# Side-chain edits in a nanobody designed against a DUF433 protein

The target is a DUF433 domain-containing protein from Solibacteraceae, possibly a single domain of it: MSAEKRARLNEIVSADPQLMHGTPCFRGTRVPVHLLLDDLKSGATINEFLAGCPSVPRSFVEAYLELAQDLVAECVVS

The starting binder is a nanobody (VHH) of 118 residues: QVKLEESGGGLVQAGGSLRLSCAASGSTLHLYSMGWFRQAPGKEREFVADIVLRSGITYYADSVKGRFTIYRDNYKNTVYLQMNSLKPEDTAVYYCNAVDYRDDRDYWGQGTQVTVSS

The site on the target combines helical residues (His34, Leu35, Asp38 and Gly52) with loop residues (Met20, His21, Thr23, Thr29 to Pro32, and Cys53 to Ser55). Numbering runs sequentially along each chain and follows no antibody convention.

All structures, and all judgments of whether binding rises, falls or holds, are computed rather than measured. Each mutant is made from the baseline, the best nanobody up to that point.

## 1. Asp106 to Ser

Asp106, in the binder's CDR3 loop, forms a salt bridge with target Arg30. Predicted affinity after its edit to Ser stands below that of the baseline. The mutant has no reliable pose, plausibly because neutral serine cannot sustain the charge pairing.

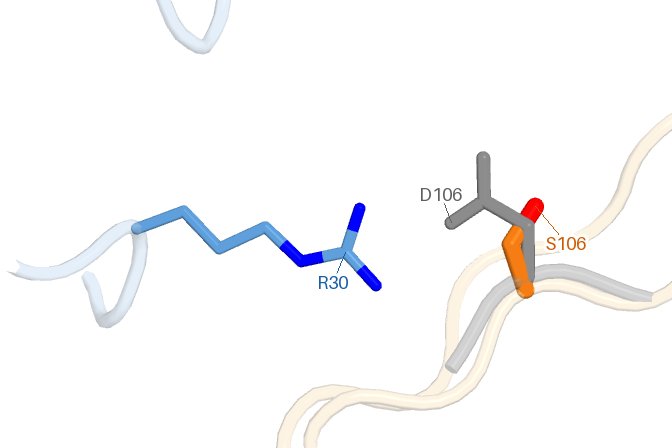
Asp106 to Ser near target Arg30, with the mutant laid onto the baseline's pose, the old side chain gray, the new one orange and the target blue. Throughout, dashed lines are the polar contacts of just the one model drawn; some don't hold up in repeat predictions, and the text doesn't count them.

## 2. Asp50 to Asn

In CDR2, Asp50 lies against target His21 and hydrogen-bonds to it. For the Asn mutant, the computed strength of binding shrinks. Its placement is uncertain, which suggests that histidine is better partnered by a carboxylate than by a similarly sized amide.

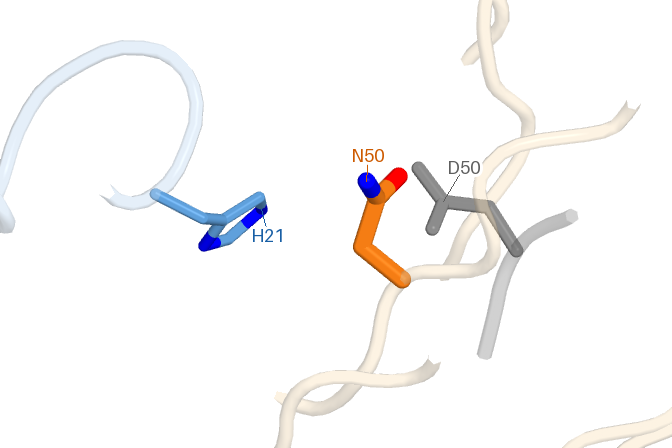
Asp50 to Asn beside target His21.

## 3. Val99 to Phe

Val99 of CDR3 only grazes target Arg30. Between the baseline and the Phe mutant, the better predicted binder is the mutant, which becomes the baseline. Phe99 rests on target Met20 and Arg30, probably burying surface beyond valine's reach, although binder Arg54 stops packing against target Asp38.

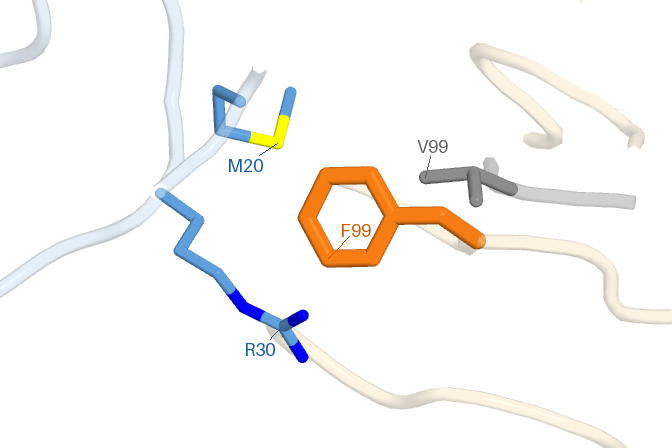
Val99 to Phe with target Met20 and Arg30.

## 4. Arg102 to Ala

In this baseline, CDR3's Arg102 leans on target Gly52 and hydrogen-bonds to its backbone. The edit to Ala is predicted to make a better binder, and it is kept. Alanine merely brushes target Gly52 and Pro54, so the contacts do not explain the gain.

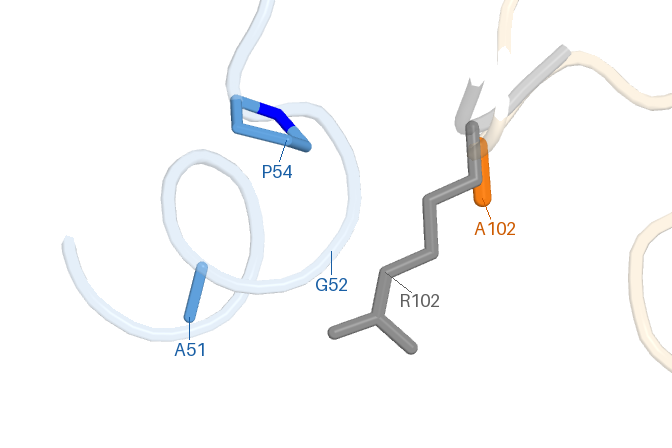
Arg102 to Ala near target Ala51, Gly52 and Pro54.

## 5. Tyr32 to Ser

Tyr32 of CDR1 nestles among target Met20, Pro32 and Leu35 and hydrogen-bonds to His34. Introduced into the baseline, Ser produces a large loss in modelled binding. No dependable pose emerges, likely because serine is too small to cover this hydrophobic patch.

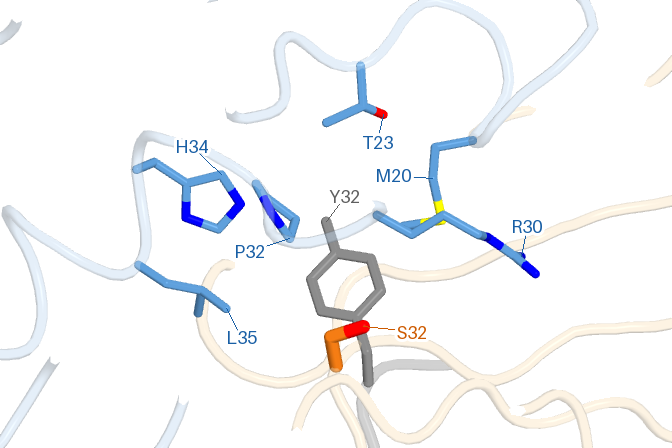
Tyr32 to Ser amid target Met20, Pro32, His34 and Leu35.

## 6. Asp104 to Gln

Asp104 of CDR3 holds target Arg30 through a salt bridge and a backbone hydrogen bond. In silico, the Gln mutant's affinity improves over the baseline, and the edit is carried forward. Gln104 lies along Arg30 and hydrogen-bonds to its backbone, a fit that apparently outweighs the lost charge pair.

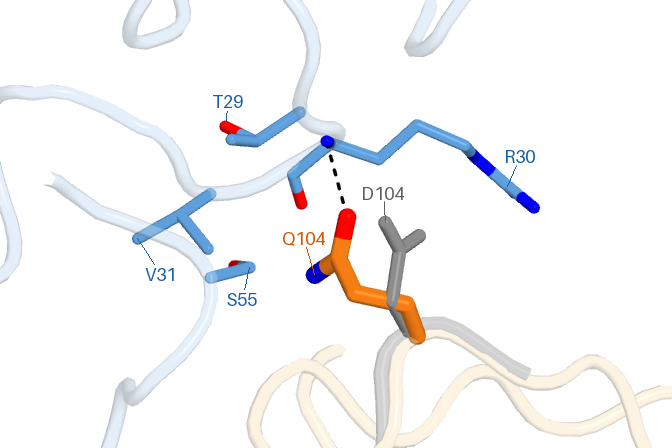
Asp104 to Gln with target Thr29, Arg30, Val31 and Ser55.

## 7. Arg54 to Tyr

Arg54 of CDR2 makes a salt bridge with target Asp38. Expected affinity after its edit to Tyr stands about level with that of the baseline, which is retained. The ring contacts target His34 and Asp38, perhaps replacing the salt bridge with packing of similar worth.

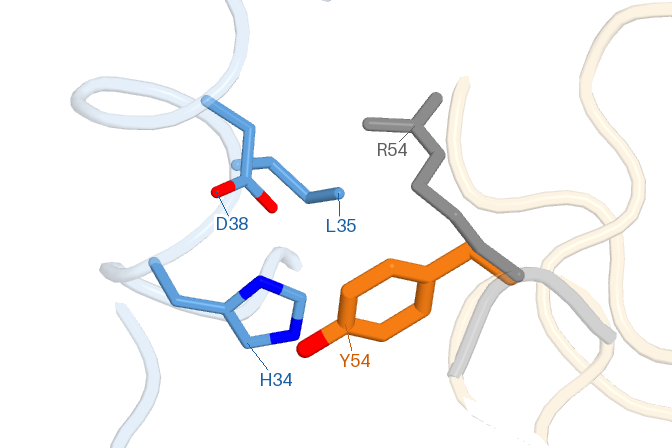
Arg54 to Tyr beside target His34, Leu35 and Asp38.

## 8. Tyr32 to Glu

Binder Tyr32 covers target Met20, Pro32, His34 and Leu35, keeping its hydrogen bond to His34. With Glu in its place, the predicted strength of binding shrinks sharply. The nanobody adopts a different pose, in which Glu32 touches target Arg30 and Val31 and hydrogen-bonds to Ser55 and the Arg30 backbone. A carboxylate presumably suits the original, largely nonpolar patch poorly.

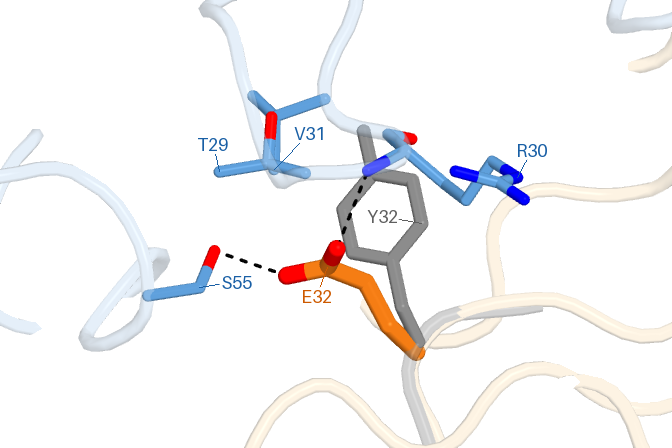
Tyr32 to Glu near target Thr29, Arg30, Val31 and Ser55, with the old binder laid onto the new pose.

## 9. Val52 to Asp and Arg54 to Tyr

Two CDR2 edits come together: Asp replaces Val52, which has no lasting target contact, and Tyr replaces Arg54, the salt-bridge partner of target Asp38. Of the baseline and this mutant, the better modelled binder is the mutant, and both edits are adopted.

Tyr54 now sits against target His34 and Leu35, while Asp52 also lacks a steady partner. Since Tyr54 alone makes little difference, Asp52 appears to contribute, possibly by influencing the loop's shape. Whether it would help by itself is untested.

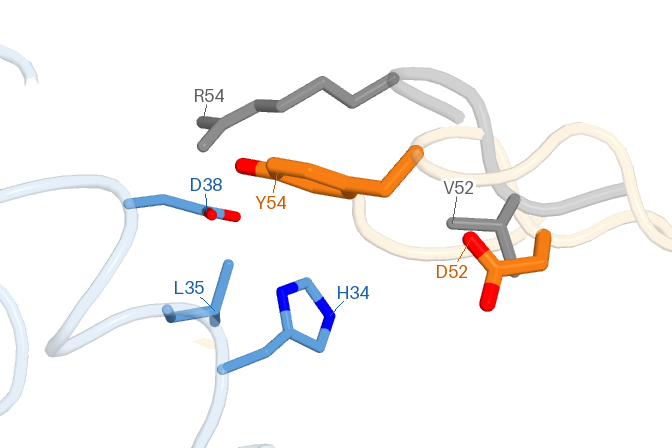
Val52 to Asp and Arg54 to Tyr with target His34, Leu35 and Asp38.

## 10. Phe99 to Met

Binder Phe99 spans target Met20 and Arg30. Against the baseline, the edit to Met is predicted to leave a far poorer binder. Met99 reaches the same residues, so the contacts alone do not account for the loss; a flexible chain may fill the space less well than a flat ring.

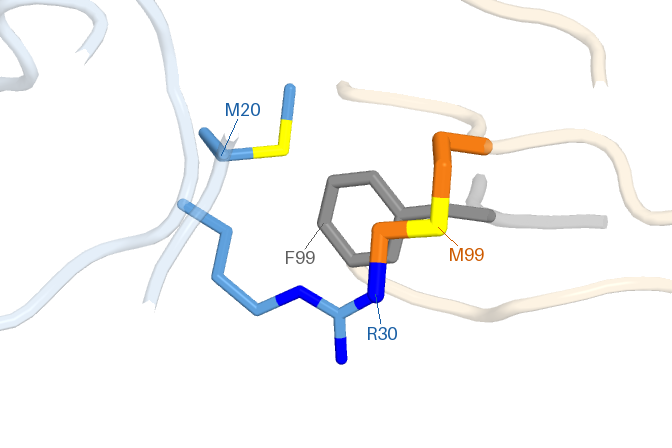
Phe99 to Met against target Met20 and Arg30.

## 11. Tyr59 to Leu

Tyr59 of CDR2 presses against target His21. Introducing Leu produces a large loss in computed binding. Leucine still touches His21, but the binder's framework residue Phe47 no longer does, suggesting that the two aromatic rings hold the histidine jointly.

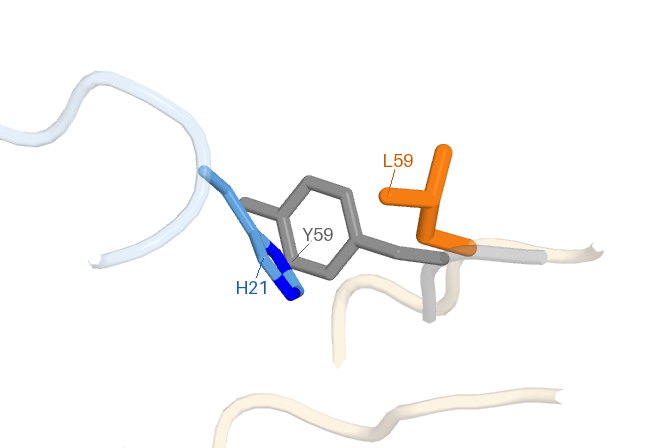
Tyr59 to Leu beside target His21.

## 12. Tyr32 to Arg and Phe99 to Tyr

Arg replaces binder Tyr32, which contacts target Met20, Pro32, His34 and Leu35, and Tyr replaces Phe99, which contacts Met20 and Arg30. In silico, affinity declines steeply relative to the baseline. The mutant cannot be placed with confidence. Losing Tyr32 could suffice, given the earlier edits there, but the effect of Tyr99 cannot be separated.

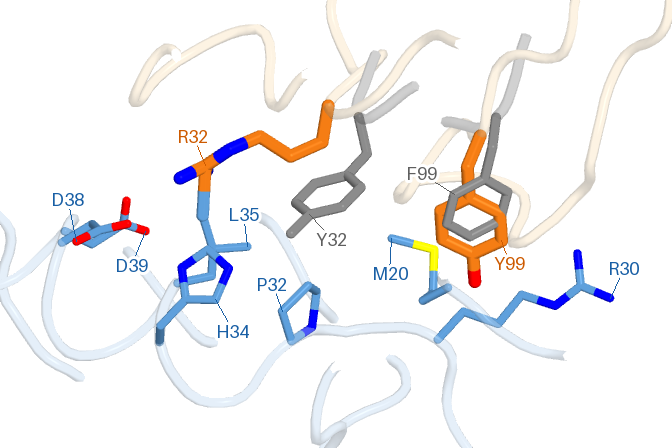
Tyr32 to Arg and Phe99 to Tyr among target Met20, Arg30, Pro32, His34, Leu35, Asp38 and Asp39.

## 13. Gln104 to Leu

Binder Gln104 rests against target Arg30 and hydrogen-bonds to its backbone. Predicted affinity after the edit to Leu stands far below that of the baseline. The pose is unresolved. Unlike Asp and Gln, leucine offers no polar group, which this position probably needs.

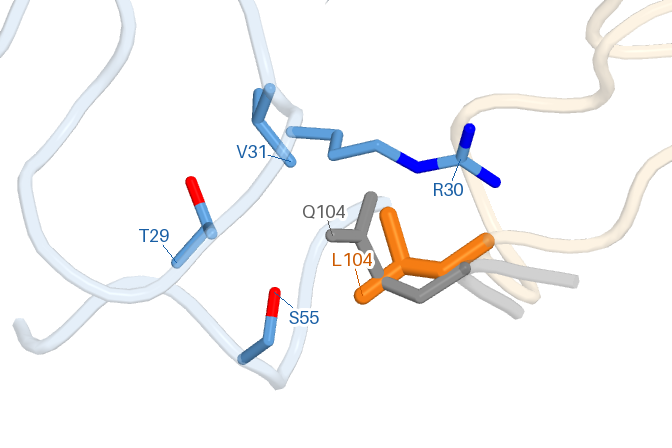
Gln104 to Leu with target Thr29, Arg30, Val31 and Ser55.

## 14. Phe99 to Asp

Asp replaces the binder's Phe99 ring, which lies over target Met20 and Arg30. For this mutant, the modelled strength of binding shrinks greatly. No convincing pose is found, and any attraction to Arg30 seemingly fails to repay the lost nonpolar contact.

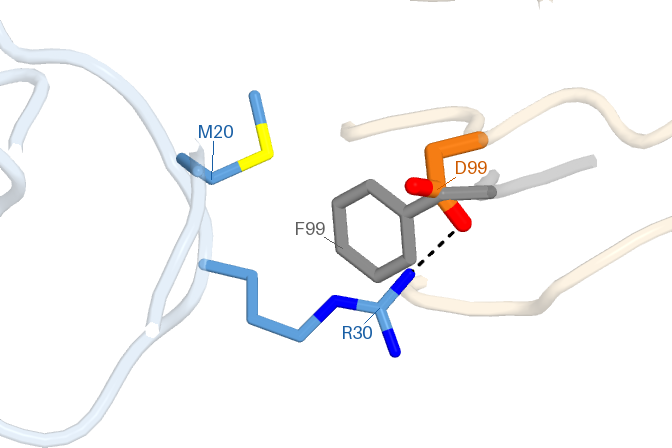
Phe99 to Asp near target Met20 and Arg30.

## 15. Tyr32 to Ser and Asp106 to Gly

Ser replaces binder Tyr32 on the patch around target Pro32, and Gly replaces Asp106, which pairs with target Arg30. Of the two designs, the better predicted binder is the baseline, by a wide margin. The mutant lacks a trustworthy pose. Ser32 alone is very damaging in an earlier baseline, so the share owed to Gly106 is unknown.

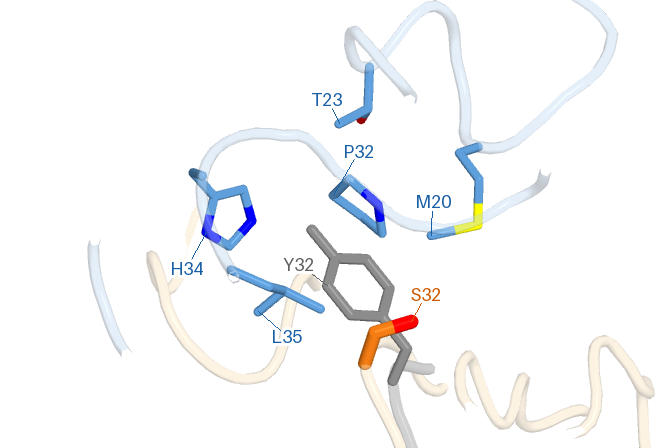
Tyr32 to Ser with target Met20, Thr23, Pro32, His34 and Leu35.

## 16. Phe99 to Gln

Gln takes the place of binder Phe99 against target Met20 and Arg30. The edit is expected to leave a much poorer binder than the baseline. Its position on the target is uncertain, consistent with a flexible, polar chain being a weak substitute for the ring.

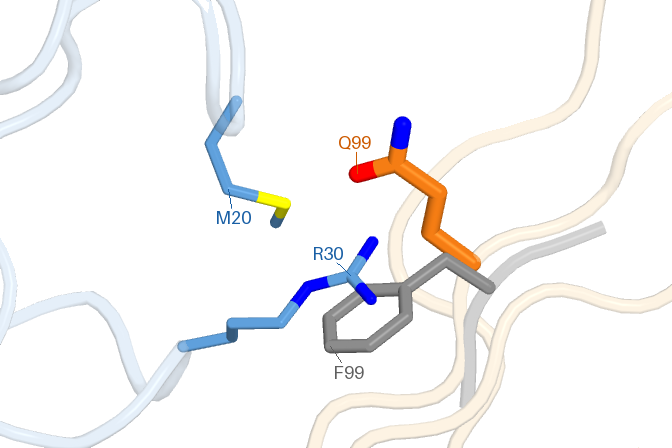
Phe99 to Gln beside target Met20 and Arg30.

## The final design and what the target favors

The best design overall is mutant 9: QVKLEESGGGLVQAGGSLRLSCAASGSTLHLYSMGWFRQAPGKEREFVADIDLYSGITYYADSVKGRFTIYRDNYKNTVYLQMNSLKPEDTAVYYCNAFDYADQRDYWGQGTQVTVSS

It carries Val52 to Asp, Arg54 to Tyr, Val99 to Phe, Arg102 to Ala and Asp104 to Gln. It is predicted to bind far better than the starting nanobody, and its interface is modelled with confidence.

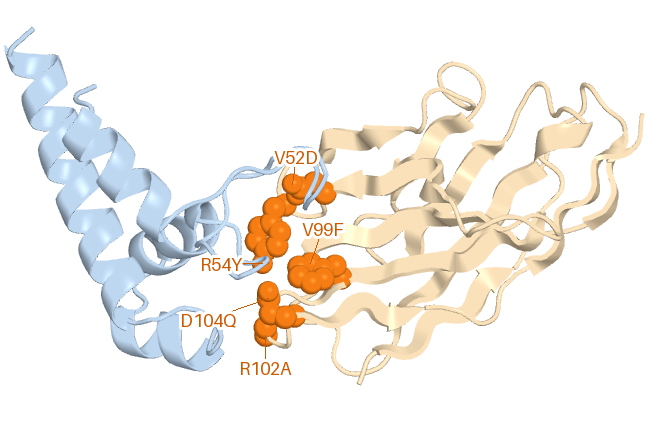
The final complex, with the target pale blue, the binder pale orange and the side chains that differ from the start as orange spheres.

The predictions favor aromatic rings over the target's nonpolar surface: binder Tyr32 on Met20, Pro32, His34 and Leu35, and binder Phe99 on Met20 and Arg30. Binder Tyr101 also contacts target Leu35 and Cys53, although no edit tests it. Around target His21, they favor an acidic Asp50 together with the rings of Tyr59 and the unedited Phe47. At target Arg30, they favor a hydrogen-bonding Gln104 and a negatively charged Asp106. Elsewhere in the binder, a small Ala is preferred to Arg at 102, and Tyr54 is favored when accompanied by Asp52.

The edits to avoid, by the same predictions, are small or charged residues at binder position 32, nonaromatic residues at 99, leucine at 59 or 104, and removal of the negative charge at 50 or 106.